Researcher: The target is the glucose-specific phosphotransferase enzyme IIA component from the Terrabacteria group: MFGKLKNLFGGDSGIEITAPVAGKVVALEDVPDPTFAQGILGPGIAIEPTEGRIVAPADGTVDVMFETGHAVSLTTAGGAELLIHVGIDTVQLEGRHYKACCKAGDQVRKGDTLIEFDPEAIKAEGYKIVTPVLICNPDTFKDVKSVAGETVSAGDALLHLETK

The starting design is an 86-residue minibinder: MNYIIGIENADPEYYEKYGGTIKERGVVVDLNVVLFIFKKMSLKQLIELADLLLDQFKNSPKGSPEYERYEAYLMLIYPEIGKKYQ

Predicted complex (target, then binder):
Amino acid sequence: MFGKLKNLFGGDSGIEITAPVAGKVVALEDVPDPTFAQGILGPGIAIEPTEGRIVAPADGTVDVMFETGHAVSLTTAGGAELLIHVGIDTVQLEGRHYKACCKAGDQVRKGDTLIEFDPEAIKAEGYKIVTPVLICNPDTFKDVKSVAGETVSAGDALLHLETK
Amino acid sequence: MNYIIGIENADPEYYEKYGGTIKERGVVVDLNVVLFIFKKMSLKQLIELADLLLDQFKNSPKGSPEYERYEAYLMLIYPEIGKKYQ
């Protein structure tokens, strides 16, 4: 069990990615969408949100805010390239129940709001809100590991990216 | 690349036509997100992933949701490989 083991072998040789939303941690293979669950889009983890606000998991720059506001990508100051995808099939909502709070090129600090969304309204339309958090440049790192417990608050440790 | 088949628009601009989803076949693929991620991959990563996707496509039952999904991925990834070869 390698859950919250901290720096047993190398000190601070990696990059921490924090939870962008409070919720229940869900293994990526358990996300009900093969695109995410089969690792086609890269490694990571998911969160079943308990609140309707996505915050920056680290200091960085917004790469893309998708037109419908359901997904955002960010490059952290440490060089991790992330995609946060709020819900499953939620591009079909065409922006309903989402508010983009940033745009491409924005400099953000950890905790800055990126997306506001309405979990209950999204679920009421029949969509799942489980939220993948993916590492888009995994070959830059030696390893990508989950370090979260069963639940997280925004800002809690979520992923550790071991540097080469 | 002639393996992007079964979708009437097997050409380099296919992803722009289907920005968002492939709704006509009942399969939901977030094409803009998938394409965004493929564009960040190295040529080596794209080739390795394309080979795996092609294998999965060939082993999927024709007309199944997974068949349609792999077909969409192949239609997006091969043009990206071609662009990086340049």

How does it sit?

Modeller: Every structure and outcome here is computed, not measured. The binder's second helix lays V33, V34, F36 and I37 across a hydrophobic patch that includes target L41, V64, F66 and L83. On the preceding strand, binder D30 hydrogen-bonds to target H70 and H85. Binder K40 forms a salt bridge with target E81, and the later helices meet target P34, T35, Q38, I40 and D139.

Researcher: The first candidate swaps V to I at position 28, F to N at 36, Q to E at 45 and N to K at 59. Does predicted binding improve?

Modeller: No, it is predicted to bind worse. Binder F36 covers target V64, F66 and S73, whereas the small, polar N36 reaches only F66. Binder E45 puts a negative charge beside target D139, I28 loses target Q92, and the K40 salt bridge goes. Any of these could contribute.

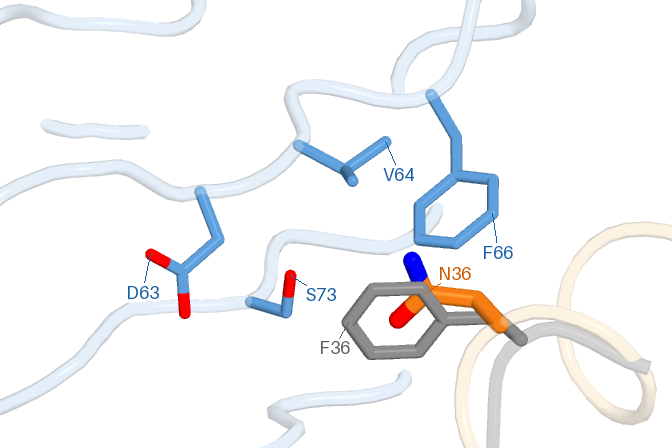
F to N at binder position 36 near target V64 and F66, with the old side chain gray, the new one orange and target residues blue. The close-ups each come from a single predicted structure, whose polar contacts are dashed; the text counts only contacts that most of the models share.

Researcher: Is F to I at position 36 alone an improvement or a regression?

Modeller: A predicted regression. Binder I36 still lies against target V64 and F66 but misses S73. New contacts with target P138 and D139 don't compensate, which suggests that this site prefers a broad ring to a short, branched side chain.

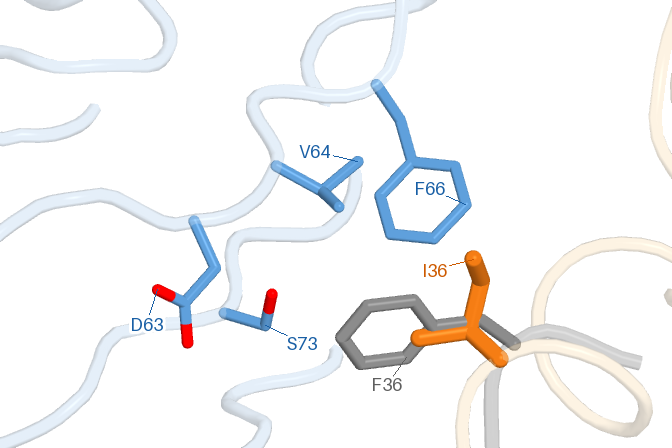
F to I at binder position 36, with target V64, F66 and S73.

Researcher: With V to S at position 28, would the complex be more or less stable?

Modeller: About equally stable in the prediction, so the swap isn't kept. Binder V28 rests against target D89 and Q92, while S28 gives up D89 and hydrogen-bonds to Q92. This polar spot seems to accept either arrangement.

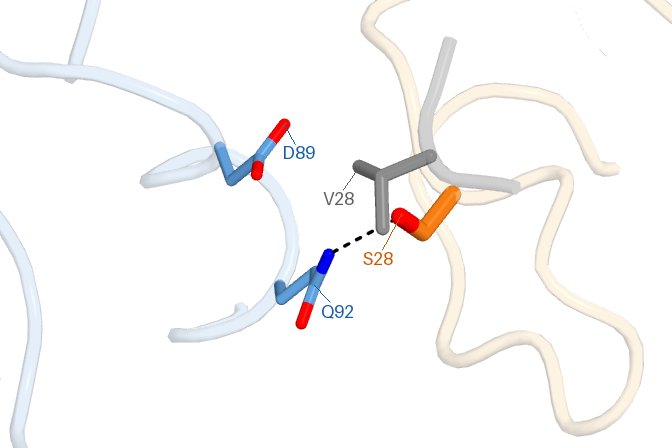
V to S at binder position 28, with target D89 and Q92.

Researcher: Does F to Y at position 36 enhance predicted affinity?

Modeller: Yes, predicted affinity is enhanced, and this becomes the best design so far. Binder Y36 keeps the ring against target V64, F66 and S73, and its hydroxyl adds hydrogen bonds to D63 and S73. Those bonds probably explain the gain, which comes even though binder I37 loses target C136.

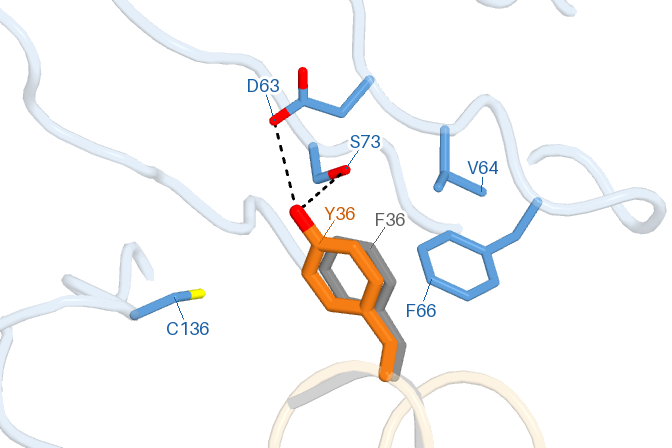
F to Y at binder position 36, with target D63, V64, F66 and S73.

Researcher: How does T to K at position 21 change predicted affinity?

Modeller: It probably leaves it unchanged. Neither side chain at this binder loop position keeps hold of the target, so the added charge has no evident partner. T21 stays.

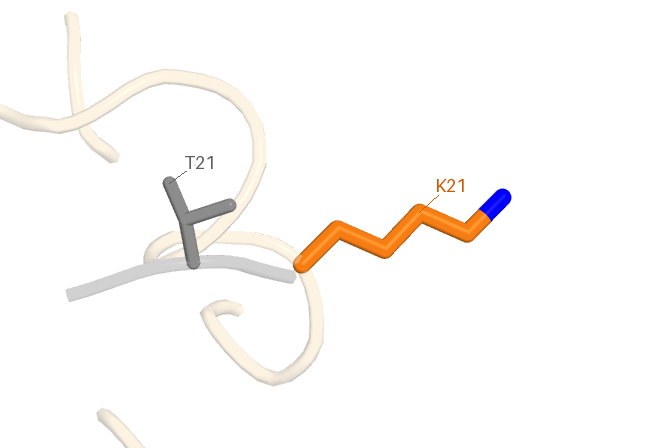
T to K at binder position 21, with the old binder laid onto the new pose and no target residue close enough to draw.

Researcher: Do I to V at position 4, D to M at 30, Q to R at 45 and L to F at 49 help?

Modeller: No, predicted binding is far worse, and the binder sits differently. Binder M30 lies against target F66, giving up the hydrogen bonds D30 makes to H70 and H85, and V4 loses target V91. Binder R45 gains a salt bridge with target D139, and F49 still meets I40. I suspect the lost histidine bonds, though no swap is isolated.

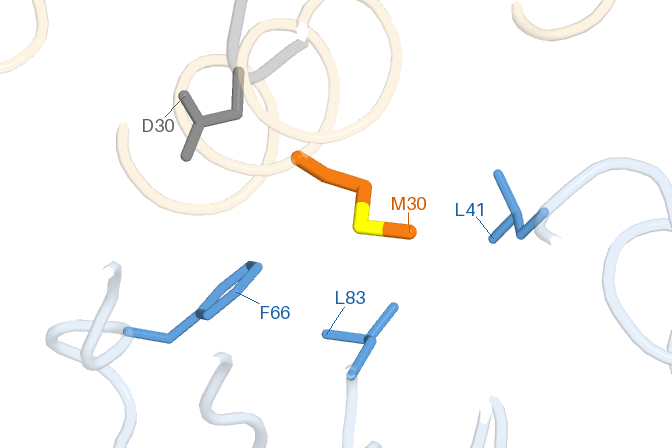
D to M at binder position 30 near target L41, F66 and L83, with the old binder laid onto the new pose.

Researcher: Take I to V at position 22, D to E at 30, N to H at 32 and Y to F at 73. Improvement or regression?

Modeller: A regression in predicted binding. Binder E30 keeps the bonds to target H70 and H85, but the pose shifts, perhaps to fit its extra length, and V28 leaves target D89 and Q92. Binder H32 only grazes target F66, while F73 lacks the hydroxyl that bonds to target T35.

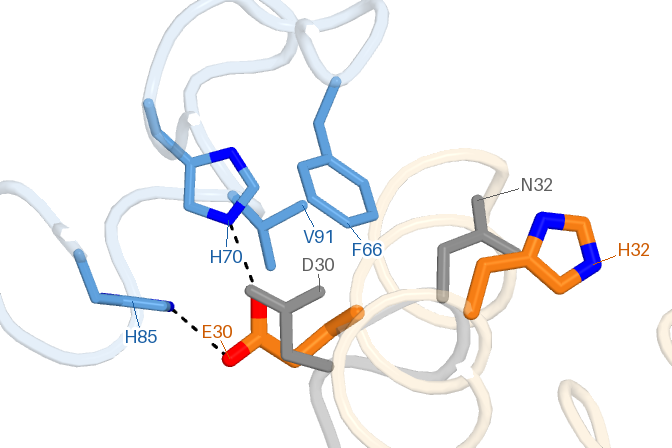
D to E at binder position 30 and N to H at 32, with target F66, H70, H85 and V91.

Researcher: What happens to the complex's stability with D to K at position 30, Y to W at 36, Q to Y at 45 and Y to S at 73?

Modeller: It is predicted to be far less stable. No reliable pose emerges, so the new contacts are unknown. The replaced binder residues all hydrogen-bond to the target, and a positive lysine seems a poor substitute for an aspartate that accepts bonds from histidines.

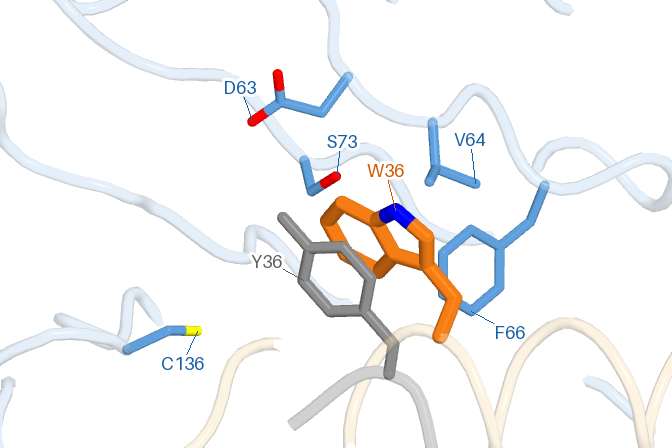
Y to W at binder position 36, with target D63, V64, F66 and S73.

Researcher: Is predicted affinity enhanced by V to A at position 28, N to A at 32, Y to E at 36 and Q to N at 45?

Modeller: No, the predicted affinity is greatly diminished, and the pose moves. Binder E36 retains the packing and the bond to target S73, but brings a negative charge near D63, where tyrosine offers a hydrogen bond. Repulsion is a plausible contributor. Binder N45 also loses the bond to target D139, and A28 hardly reaches Q92.

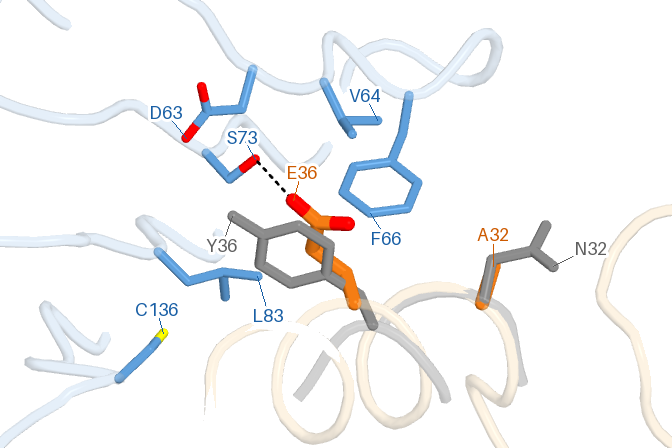
Y to E at binder position 36 and N to A at 32, with target D63, F66 and S73.

Researcher: What do I to K at position 4, K to E at 23, D to N at 30 and L to F at 49 do?

Modeller: They probably lower affinity sharply, and the binder has no dependable placement. Beforehand, binder I4 touches target V91, K23 bonds to the backbone of G126, and L49 meets I40. Binder N30 keeps aspartate's shape without its charge, which might weaken the histidine bonds, but that remains a guess.

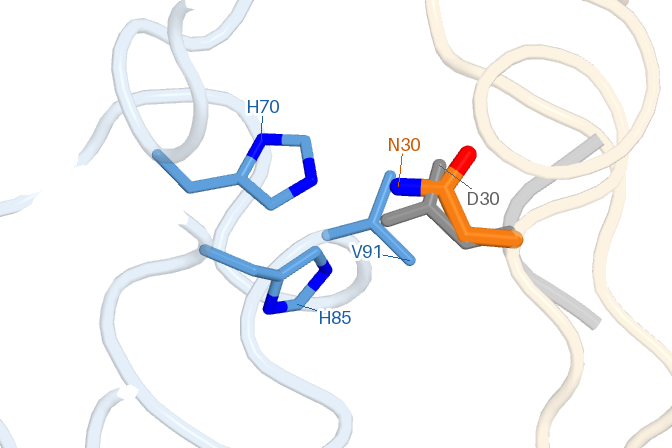
D to N at binder position 30, with target H70, H85 and V91.

Researcher: Does binding go up with V to I at position 28, D to F at 30, N to D at 32 and R to K at 69?

Modeller: No, modelled binding is much worse. In a shifted pose, binder F30 leans on the target's T35, F36 and H85, but its ring cannot replace aspartate's hydrogen bonds. Binder I28 loses contact and D32 only brushes target F66. Binder K69 trades packing against target P34 for a salt bridge with D33.

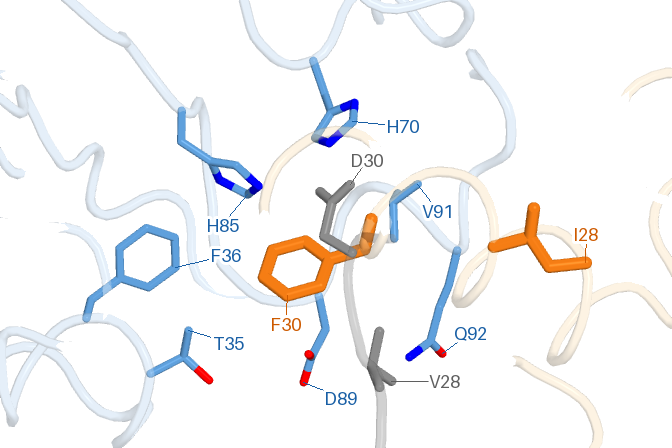
D to F at binder position 30 and V to I at 28, with target H70, H85, D89 and Q92.

Researcher: And N to D at position 32 by itself, improvement or regression?

Modeller: Neither; it is predicted to be on par and isn't kept. Binder D32 rests against target F66 as N32 does, so the charge seems tolerated. Elsewhere, binder N2 reaches target V91 and R69 pairs with target D33, without a clear benefit.

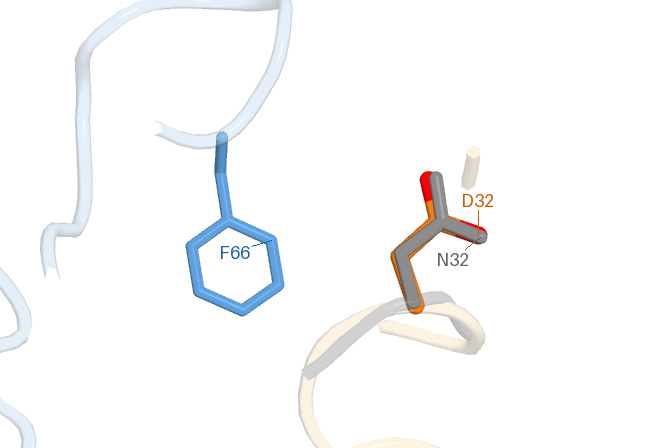
N to D at binder position 32, with target F66.

Researcher: Would I to P at position 7, V to Q at 28, N to Q at 32 and Y to N at 36 make the complex more or less stable?

Modeller: Much less stable, by the prediction. Binder N36 touches only target F66, losing V64 and the bonds to D63 and S73. As the pose shifts, binder Q28 comes away and Q32 scarcely meets F66. Binder P7 makes no lasting contact, though proline could strain its loop.

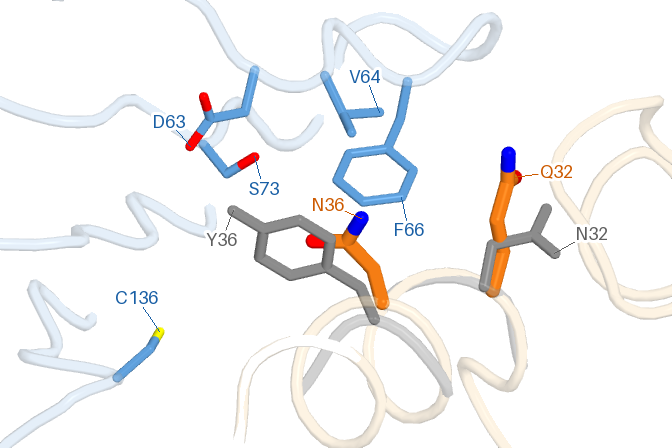
Y to N at binder position 36 and N to Q at 32, with target D63, V64, F66 and S73.

Researcher: Does R to A at position 69 enhance affinity?

Modeller: No, computed affinity is diminished. Binder R69, on the fourth helix, lies against target P34, but alanine falls short and the pose shifts. Arginine's long hydrocarbon stem probably supports this side of the interface.

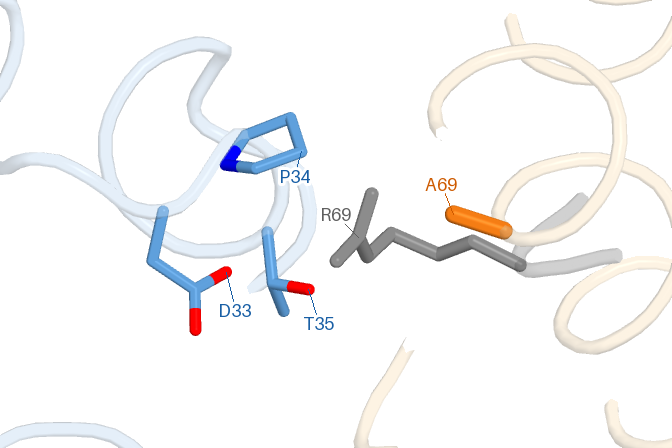
R to A at binder position 69, with target D33, P34 and T35.

Researcher: How does affinity respond to I to L at position 4, V to I at 27, Y to F at 36 and I to V at 37?

Modeller: It is expected to fall. Binder F36 keeps the ring contacts but loses the bonds to target D63 and S73, consistent with the hydroxyl being useful. Binder L4 also loses target V91, and Q45 its bond to D139. Binder V37 keeps target L41 and adds C136.

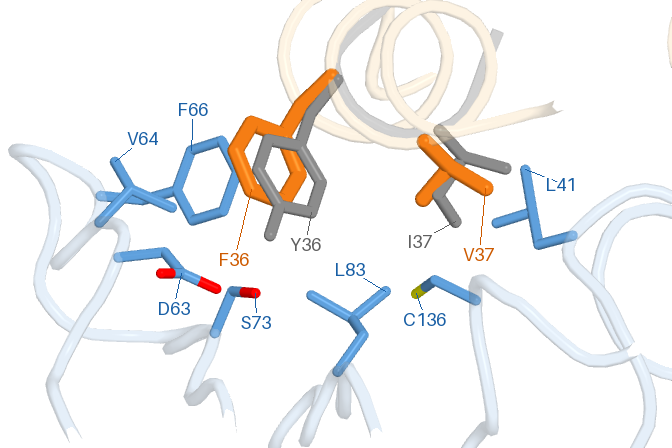
Y to F at binder position 36 and I to V at 37, with target L41, D63, S73 and C136.

Researcher: Do V to P at position 33, Y to R at 36, M to L at 41 and Y to F at 73 improve binding?

Modeller: No, predicted binding is far worse, with no trustworthy pose. Binder V33 normally nestles against target F66, L83 and H85, and proline could distort its helix. Both tyrosines' hydrogen bonds are also at risk, so the cause can't be narrowed down.

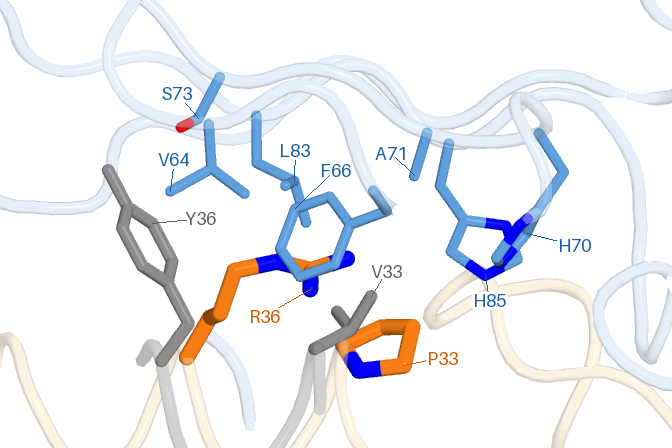
Y to R at binder position 36 and V to P at 33 near target F66, L83 and H85, with the variant laid onto the earlier design's pose.

Researcher: Are I to V at position 4, V to I at 28, Y to D at 36 and L to P at 49 an improvement or a regression?

Modeller: A large predicted regression. Binder D36 still bonds to target S73 and touches F66, but loses V64 and D63. Binder P49 keeps contact with target I40 yet may bend the third helix. The pose shifts, binder V4 and I28 disengage, and the links to target P34, E81 and D139 disappear.

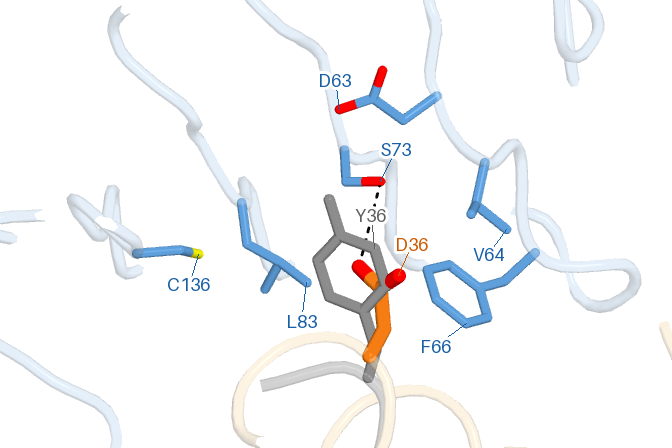
Y to D at binder position 36, with target D63, V64, F66 and S73.

Researcher: With N to D at position 32, I to A at 37, L to F at 52 and R to M at 69, is the complex more or less stable?

Modeller: More stable in the prediction, so all these swaps carry forward. Binder M69 preserves the packing against target P34 without a charge. Binder A37 touches target L41 and C136, perhaps letting its helix settle closer, while F52 just skims Q38 and I40. The pose shifts, bringing binder Y18 onto target P32 and D33, although Q45 loses its bond to D139. D32 is neutral alone, and no other swap can be credited separately.

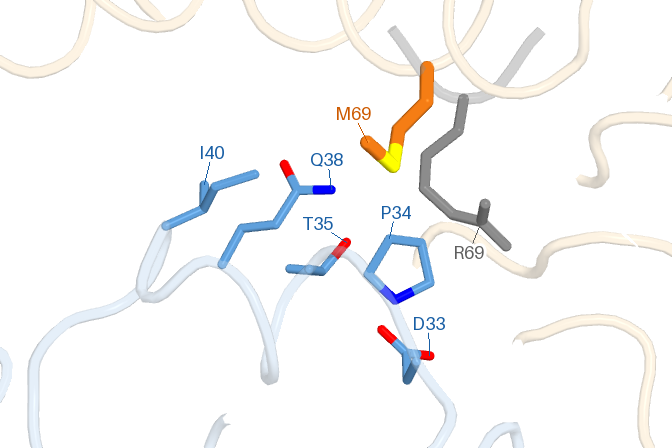
R to M at binder position 69, with target D33, P34 and T35.

Researcher: Which design is best overall?

Modeller: That last one, which combines Y36 with D32, A37, F52 and M69. It is predicted to bind far better than the start, with a confidently modelled interface: MNYIIGIENADPEYYEKYGGTIKERGVVVDLDVVLYAFKKMSLKQLIELADFLLDQFKNSPKGSPEYEMYEAYLMLIYPEIGKKYQ

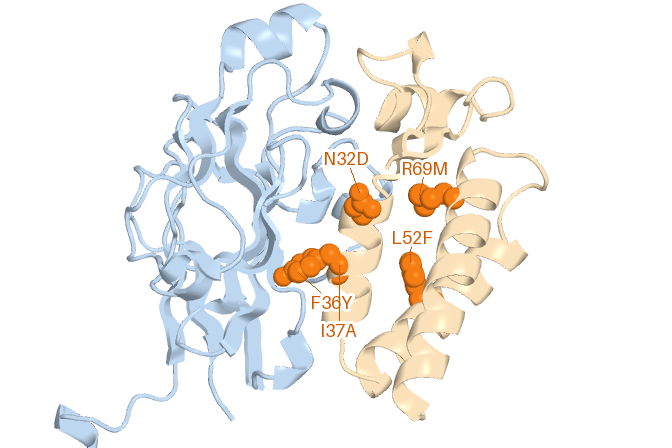
The whole final complex, with the target pale blue, the binder pale orange and side chains that differ from the start as orange spheres.

Researcher: What does this target want from a binder?

Modeller: The predictions favor nonpolar side chains at binder positions 33, 34 and 37, against target L41, F66, L83 and C136, with alanine sufficing at 37 in the final combination. At 36 they favor tyrosine, whose ring covers target V64 and F66 while its hydroxyl bonds to S73. They favor aspartate at 30 for target H70 and H85, although every replacement there comes with other swaps.

Around that core, binder 69 appears to need enough length to reach target P34, as methionine and arginine do. The final model also has binder K40 pairing with target D63 and E81, Y70 and Y73 bonding to target Q38 and T35, and L49 and L53 covering target I40. Serine at 28 and aspartate at 32 are tolerated.

The predictions argue against shrinking 36 or cutting 69 to alanine. Less certainly, they discourage replacing D30, placing acidic side chains beside target D63 or D139, and putting proline into the binder's interface helices.